# Side-chain changes in a minibinder against magnesium-dependent phosphatase 1

The binder covers a surface of magnesium-dependent phosphatase 1 (from Boreoeutheria) that consists mostly of loops, with aromatic side chains set among acidic and basic ones. All structures are computed, and whether a change helps, harms or leaves binding alone is likewise a prediction rather than a measurement.

Target sequence: MARLPKLAVFDLDYTLWPFWVDTHVDPPFHKSSDGTVRDRRGQDVRLYPEVREVLGRLQGLGVPSAAASRTGEIEGANQLLELFDLVRYFVHWEIYPGSKVTHFERLQQKTGVPFSQMIFFDDERRNIVDVSKLGVTCIHVQNGMSLQTLTQGLETFAKAQSGS

Starting minibinder, 79 residues: QKEEYITAEEIREMIRRFERLRDRAKAAGNRKIYRKAQKLIERLRDLLSDNGDGRFSKQELDRFRDVFQFLLKLLEAAQ

The predicted pose of the binder on its target:
């Protein structure tokens, strides 16, 4: 029986959207009359194209999602989650500076999900190294989240469960 | 399809590029670009110190190159 994770955790910058929220763009953000999210300069801000489909697929599988970000641009990141209509996919979001070990300890406390039952998608290798030491199945994202990356990640998770 | 790795010296060179950009922004009185450059310098320094193995992905460094070019163009447009 293929095992699914009990929690899927996502980085934000360069995982759900192709920028660093604290440098490339200028919060606050707004949604224009045409539905486009823009920063203070009027610069378009967009998700990677398959992000909503990825989160919806996990929701359809009964796998809750959470966000974990090291950004110091906390208010801007929260605003983007709201403006992109992503909040409804997340049971929790941990957005603040520091090692993601802290983020994951708080997620475990809030959800009761053991680290070995979590999957984590992040674009930064240092986060992958640190969080994998907790026993979380970590997937290095290279070109933002996609359905392909999700499928491969779930396969990696299932293999990791069968090896124990 | 193995991820390419870069050296710590390549990261230090990127730090030096951002230090020059920061100094140019200060001379131009551009507080916003100055602060963004300083944040990126700090992020690169953290990357060096957090990853004691000295192995850094080319993809991570390319993102700093992209932001550098963006900020440089922005500074030059403001004259």
């Amino acid at each position: 029986m293929a095992r699914l994770p009990k929690l899927a955790v996502f980085d934000l910058d360069y995982t759900l959207w192709p920028f660093w929220v604290d440098t490339h763009v200028d919060p606050p953000f707004h949604k224009s009359s045409d539905g486009t999210v823009r920063d203070r300069r009027g610069q378009d801000v967009r998700l990677y194209p398959e992000v909503r489909e990825v989160l919806g697929r996990l929701q359809g599988l009964g796998v809750p999602s959470a966000a974990a970000s090291r950004t110091g641009e906390i208010e801007g990141a929260n605003q983007l989650l709201e403006l992109f209509d992503l909040v409804r996919y997340f049971v929790h979001w941990e957005i603040y500076p520091g090692s993601k070990v802290t983020h994951f300890e708080r997620l475990q406390q809030k959800t009761g999900v053991p680290f070995s039952q979590m999957i984590f998608f992040d674009d930064e290798r240092r986060n992958i190294v640190d969080v994998s030491k907790l026993g979380v199945t970590c997937i290095h994202v290279q070109n933002g989240m996609s359905l392909q990356t999700l499928t491969q990640g779930l396969e990696t998770f299932a293999k990791a469960q069968s090896g124990s | 399809q193995k991820e390419e790795y870069i050296t710590a010296e390549e990261i230090r060179e990127m730090i030096r590029r951002f230090e020059r950009l920061r100094d140019r922004a200060k001379a131009a009185g551009n507080r916003k670009i100055y602060r963004k450059a300083q944040k990126l310098i700090e992020r690169l320094r953290d990357l060096l110190s957090d990853n004691g193995d000295g192995r850094f992905s080319k993809q991570e460094l390319d993102r700093f190159r992209d932001v550098f070019q963006f900020l440089l163009k922005l500074l030059e447009a403001a004259q």

The binder meets the target mainly through its second and third helices. Each candidate is made from, and compared with, the best design so far, called the incumbent.

## L40K/F64M

L40K/F64M is predicted to weaken binding. In the starting design, Leu40 (helix 2) and Phe64 (helix 3) both rest against target Trp20, and Leu40 also touches target Thr23. The candidate has no reliable modelled binding mode. A charge beside the indole and the loss of an aromatic partner could each contribute.

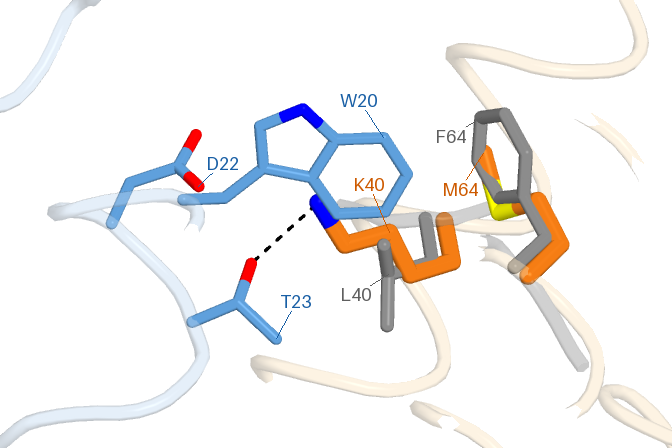
L40K/F64M near target Trp20, Asp22 and Thr23, with old side chains gray, new ones orange and target residues blue. Each close-up shows one of several predicted models, with close polar atoms joined by dashes; the text goes by what most predictions agree on, which may be fewer bonds.

## R43Q/R63E

R43Q/R63E is predicted to destabilize the complex severely. Arg43 (helix 2) and Arg63 (helix 3) form salt bridges with target Asp22 and Asp123, respectively, and both lie against target Trp20. The candidate cannot be placed with confidence, plausibly because one positive charge is removed and the other reversed beside these acids.

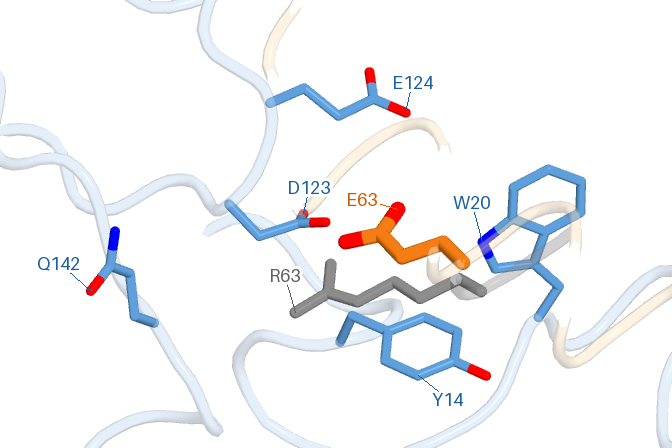
R63E with target Tyr14, Trp20, Asp123, Glu124 and Gln142.

## S57D/R63K/L74R

S57D/R63K/L74R is predicted to strengthen binding and becomes the incumbent. In the binder's loop, Asp57 pairs with target Arg125, where serine had no steady contact. Lys63 keeps the arginine's contacts with target Tyr14, Trp20 and Asp123, but not its hydrogen bond to the Gln142 backbone. Arg74 (helix 3) still touches target Arg41, despite their like charges, and adds a salt bridge to target Asp26. The new ion pairs may explain the gain, though no change is isolated.

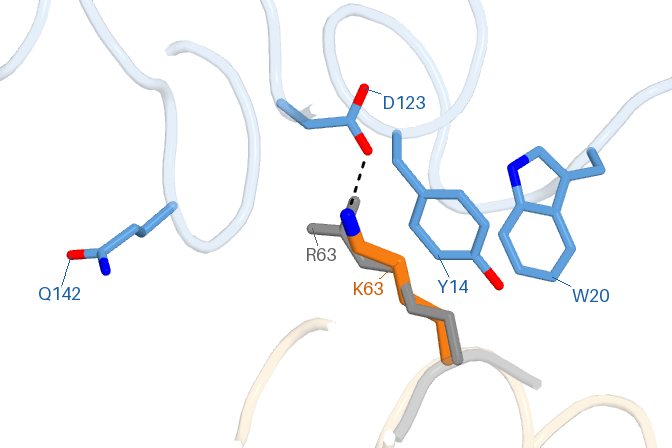
R63K with target Tyr14, Trp20, Asp123 and Gln142.

## K39I

K39I is predicted to stabilize the complex and is carried forward. Both side chains at this helix 2 position touch target Thr23, while binder Gln59 loses some contact with target Gln142. The contacts do not explain the gain, although isoleucine may suit the threonine's methyl group better.

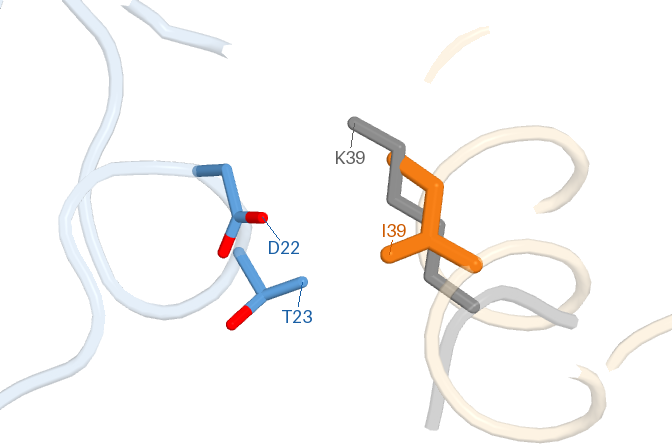
K39I with target Asp22 and Thr23.

## K36F/V67M

With K36F/V67M, predicted binding weakens sharply. Lys36 (helix 2) hydrogen-bonds to the backbone of target Thr23 and Val25 and pairs with Asp26, while Val67 (helix 3) nestles against target Trp20, Thr23 and His24. No dependable arrangement emerges for the candidate. Phenylalanine cannot supply those polar bonds, and methionine may crowd the site.

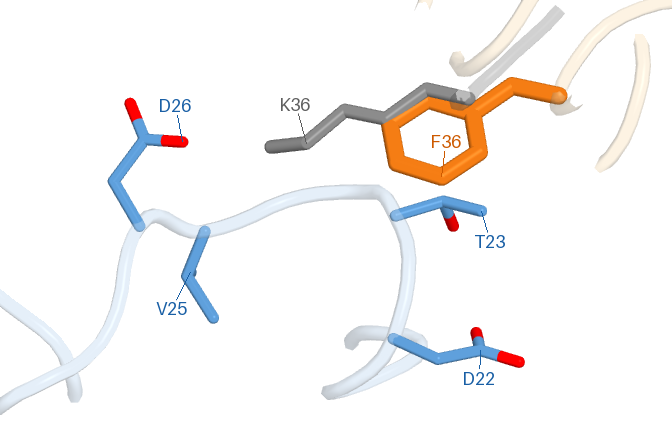
K36F with target Asp22, Thr23, Val25 and Asp26.

## K63V/F64Q/R74S

K63V/F64Q/R74S is expected to destabilize the complex greatly. It removes the side chains that pair with target Asp123 and Asp26 and replaces an aromatic neighbor of target Trp20 with an amide. The candidate's position is uncertain, and the damage cannot be apportioned.

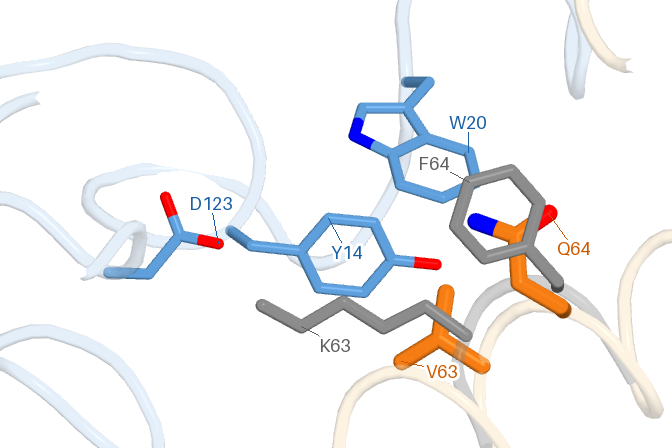
K63V/F64Q, laid onto the incumbent's pose, with target Tyr14, Trp20 and Asp123.

## K63Y

K63Y alone is predicted to weaken binding substantially. Lysine lays its chain against target Tyr14 and Trp20 and offers its charge to Asp123. The tyrosine candidate has no well-defined binding mode, which suggests that a bulky neutral ring cannot fill both roles.

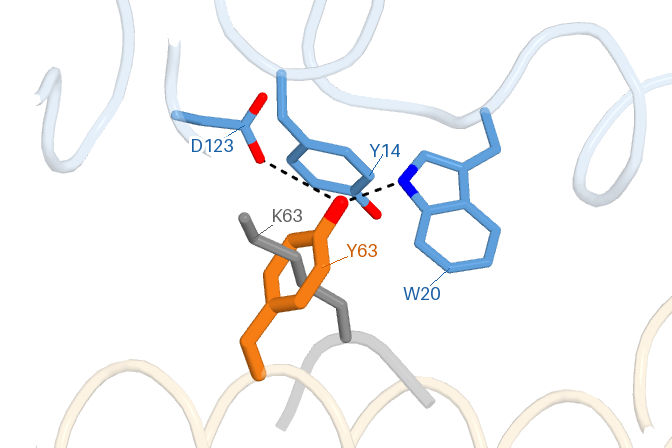
K63Y with target Tyr14, Trp20 and Asp123.

## K36Q/R74E

A large predicted destabilization follows K36Q/R74E. Gln36 keeps the contact and backbone hydrogen bond with target Thr23 but loses Val25 and Asp26. Glu74 trades target Asp26 for a salt bridge with Arg41. Binder Lys32 now pairs with Asp26, but these new pairings apparently cannot replace the lost ones.

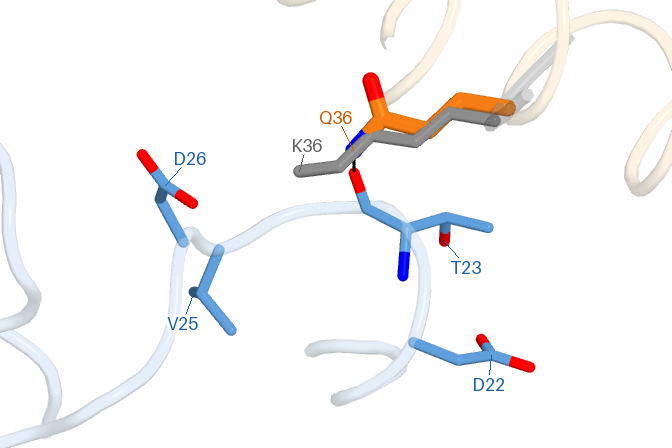
K36Q with target Asp22, Thr23, Val25 and Asp26.

## K63L

K63L is predicted to weaken binding markedly. Leucine still sits against target Tyr14 and Trp20 but cannot form the salt bridge with Asp123. Together with the tyrosine result, this implies that position 63 needs a positive charge as well as nonpolar contact.

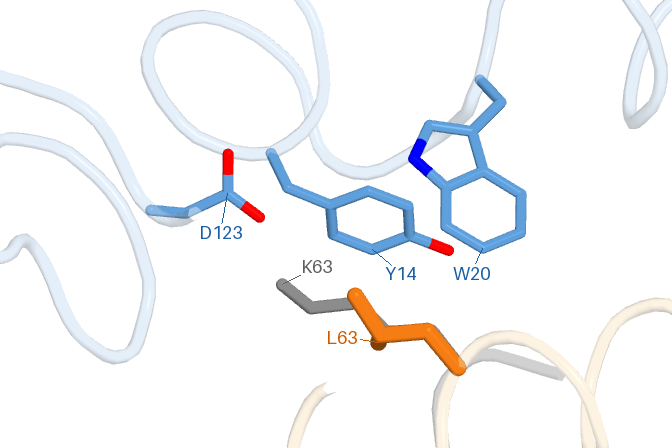
K63L with target Tyr14, Trp20 and Asp123.

## K32Y

K32Y is predicted to destabilize the complex strongly. Lys32 (helix 2) sits near the like charge of target Arg40, whereas tyrosine hydrogen-bonds to target Asp26 and the Val25 backbone. Binder Lys36, however, loses its bonds to Thr23, Val25 and Asp26, gaining only one to the Asp22 backbone. The tyrosine appears to displace a more valuable neighbor.

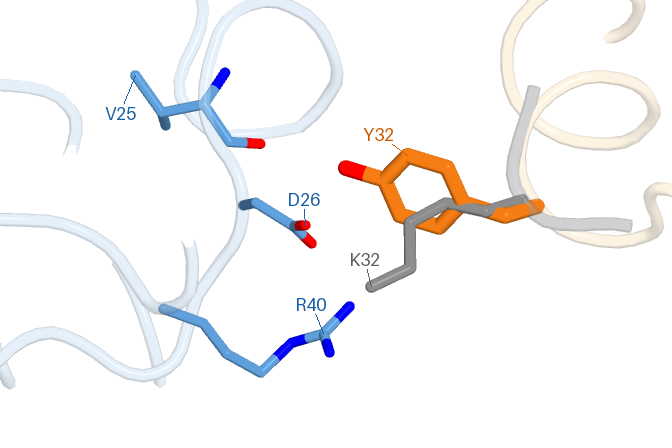
K32Y with target Val25, Asp26 and Arg40.

## K36L/Q59M/K63L

For K36L/Q59M/K63L, binding is predicted to weaken drastically. Leucines replace the lysines that pair with target Asp26 and Asp123, while Gln59 (helix 3) only grazes target Gln142 in the incumbent. No trustworthy complex is obtained. K63L was highly damaging alone, so the other changes cannot be judged.

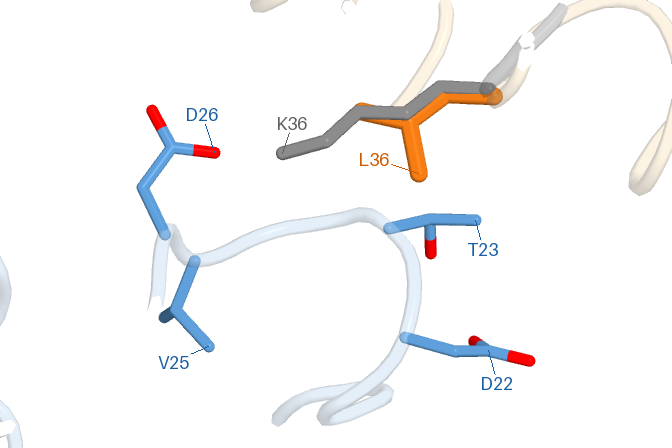
K36L, laid onto the incumbent's pose, with target Asp22, Thr23, Val25 and Asp26.

## K36L/R43N/E60D

K36L/R43N/E60D is also predicted to destabilize the complex severely. It removes the positive partners at positions 36 and 43 for target Asp26 and Asp22, and shortens Glu60 (helix 3), which only brushes target Asp123, Glu124 and Arg125. The candidate's placement is unreliable, most plausibly because of the lost charges.

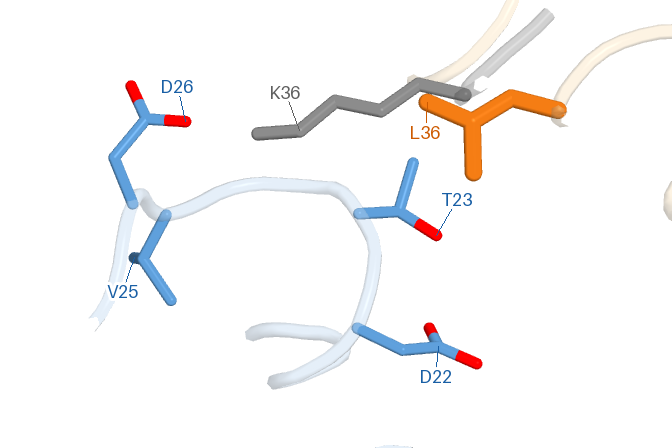
K36L with target Asp22, Thr23, Val25 and Asp26.

## D46Q/F70L

D46Q/F70L is predicted to strengthen binding, making it the new incumbent. Gln46 (helix 2) lies against target Arg126, which aspartate scarcely reached. Leu70 (helix 3) keeps the phenylalanine's contact with target His24 but gives up Gln43. Glutamine's longer reach may help, but either change could account for the gain.

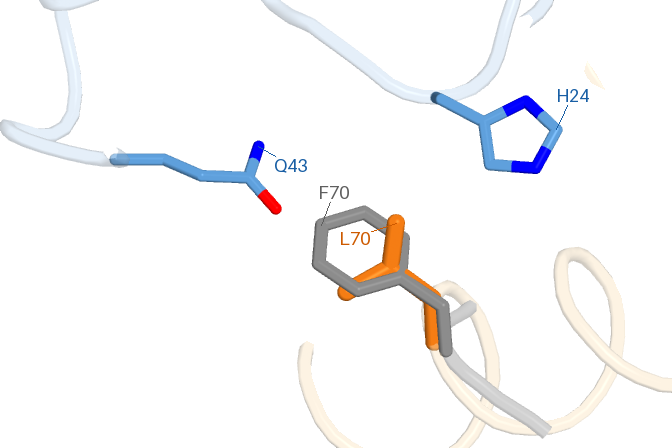
F70L with target His24 and Gln43.

## R55L/V67L

R55L/V67L lowers the predicted stability of the complex. Loop position 55 makes no steady target contact with either side chain, and Leu67 meets target Trp20, Thr23 and His24 just as valine does. The contacts leave the loss unexplained, though leucine may fit less well at 67.

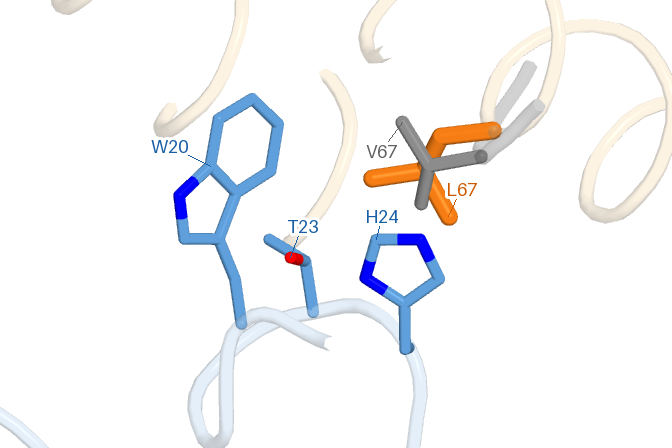
V67L with target Trp20, Thr23 and His24.

## K32T/R55L

K32T/R55L leaves predicted binding essentially unchanged, and the incumbent stays. Thr32 avoids the like charge of target Arg40 but gives up most of the lysine's contact with Asp26, while Leu55 has no lasting partner. Since R55L is tolerated here, V67L is the likelier cause of the previous loss.

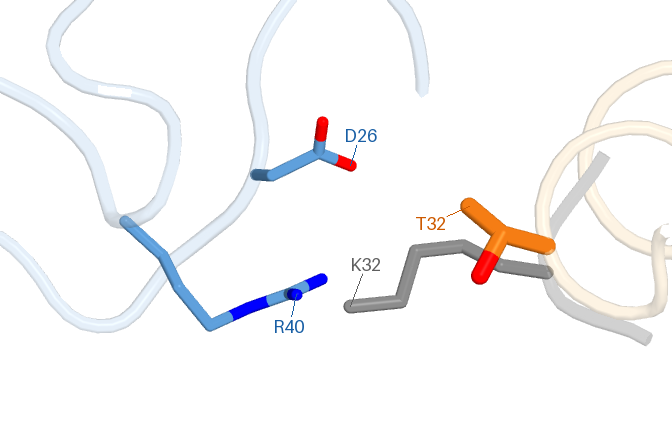
K32T with target Asp26 and Arg40.

## R45E/V67L

R45E/V67L is predicted to weaken binding. Position 45 (helix 2) has no stable target contact before or after, and Leu67 keeps valine's partners. Binder Leu70, however, loses target His24, while binder Ile39 gains target Asp22. This second loss involving V67L suggests that the larger side chain disturbs the local fit.

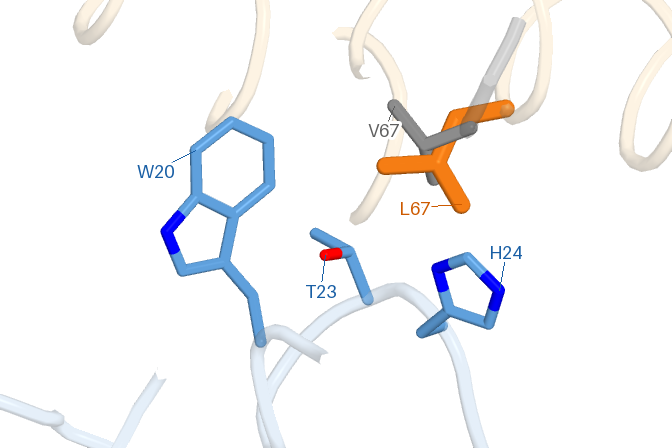
V67L with target Trp20, Thr23 and His24.

## L40P

L40P is predicted to destabilize the complex heavily. Proline loses the leucine's contacts with target Trp20 and Thr23. Binder Lys36 and Ile39 also stop resting against Thr23, although Ile39 gains target Asp22. Proline lacks a backbone amide hydrogen and probably distorts helix 2.

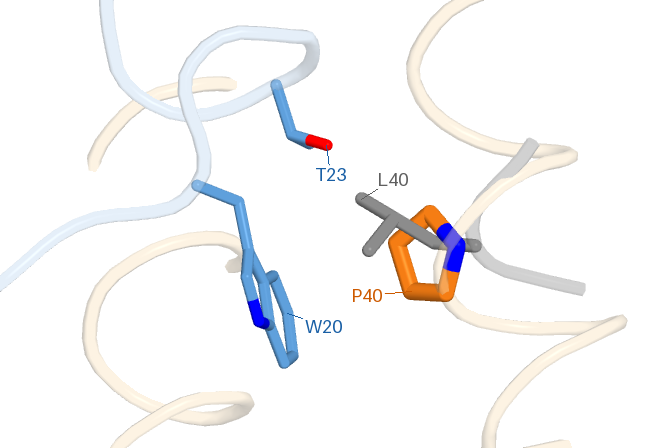
L40P with target Trp20 and Thr23.

## The final design and what the target favors

The best design is the D46Q/F70L candidate, which carries K39I/D46Q/S57D/R63K/F70L/L74R relative to the start. It is predicted to bind far more strongly than the starting design, through a confidently modelled interface.

Final sequence: QKEEYITAEEIREMIRRFERLRDRAKAAGNRKIYRKAQILIERLRQLLSDNGDGRFDKQELDKFRDVFQLLLKRLEAAQ

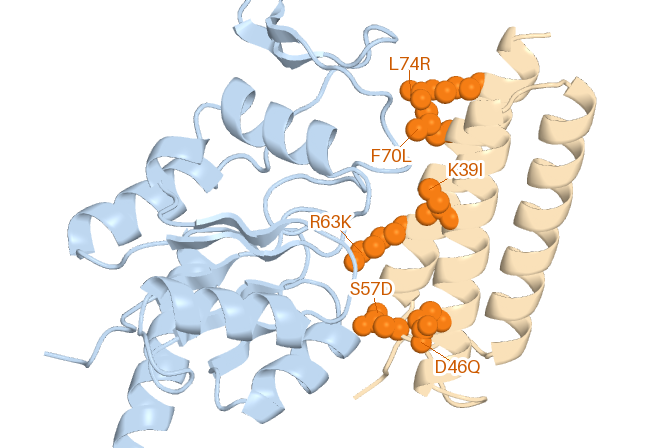
The final complex, with the target pale blue, the binder pale orange and side chains that differ from the start as orange spheres.

The predictions favor a nonpolar core bordered by complementary charges. Binder Leu40, Phe64 and Val67 surround target Trp20, Ile39 covers Thr23, and Leu70 meets His24. The target's acids call for long, positive side chains: Lys63 for Asp123, Arg43 for Asp22, and Lys36 and Arg74 for Asp26, with Lys36 also bonding to the loop backbone. The evidence is clearest at position 63, and elsewhere comes mostly from combined changes. At the basic edge, binder Asp57 pairs with target Arg125, while binder Asp50 and Gln46 engage Arg126.

The predictions disfavor removing or reversing those positive charges, even where nonpolar contact survives. They also argue against proline at 40, a tyrosine at 32 that displaces Lys36 and, less certainly, side chains larger than valine at 67.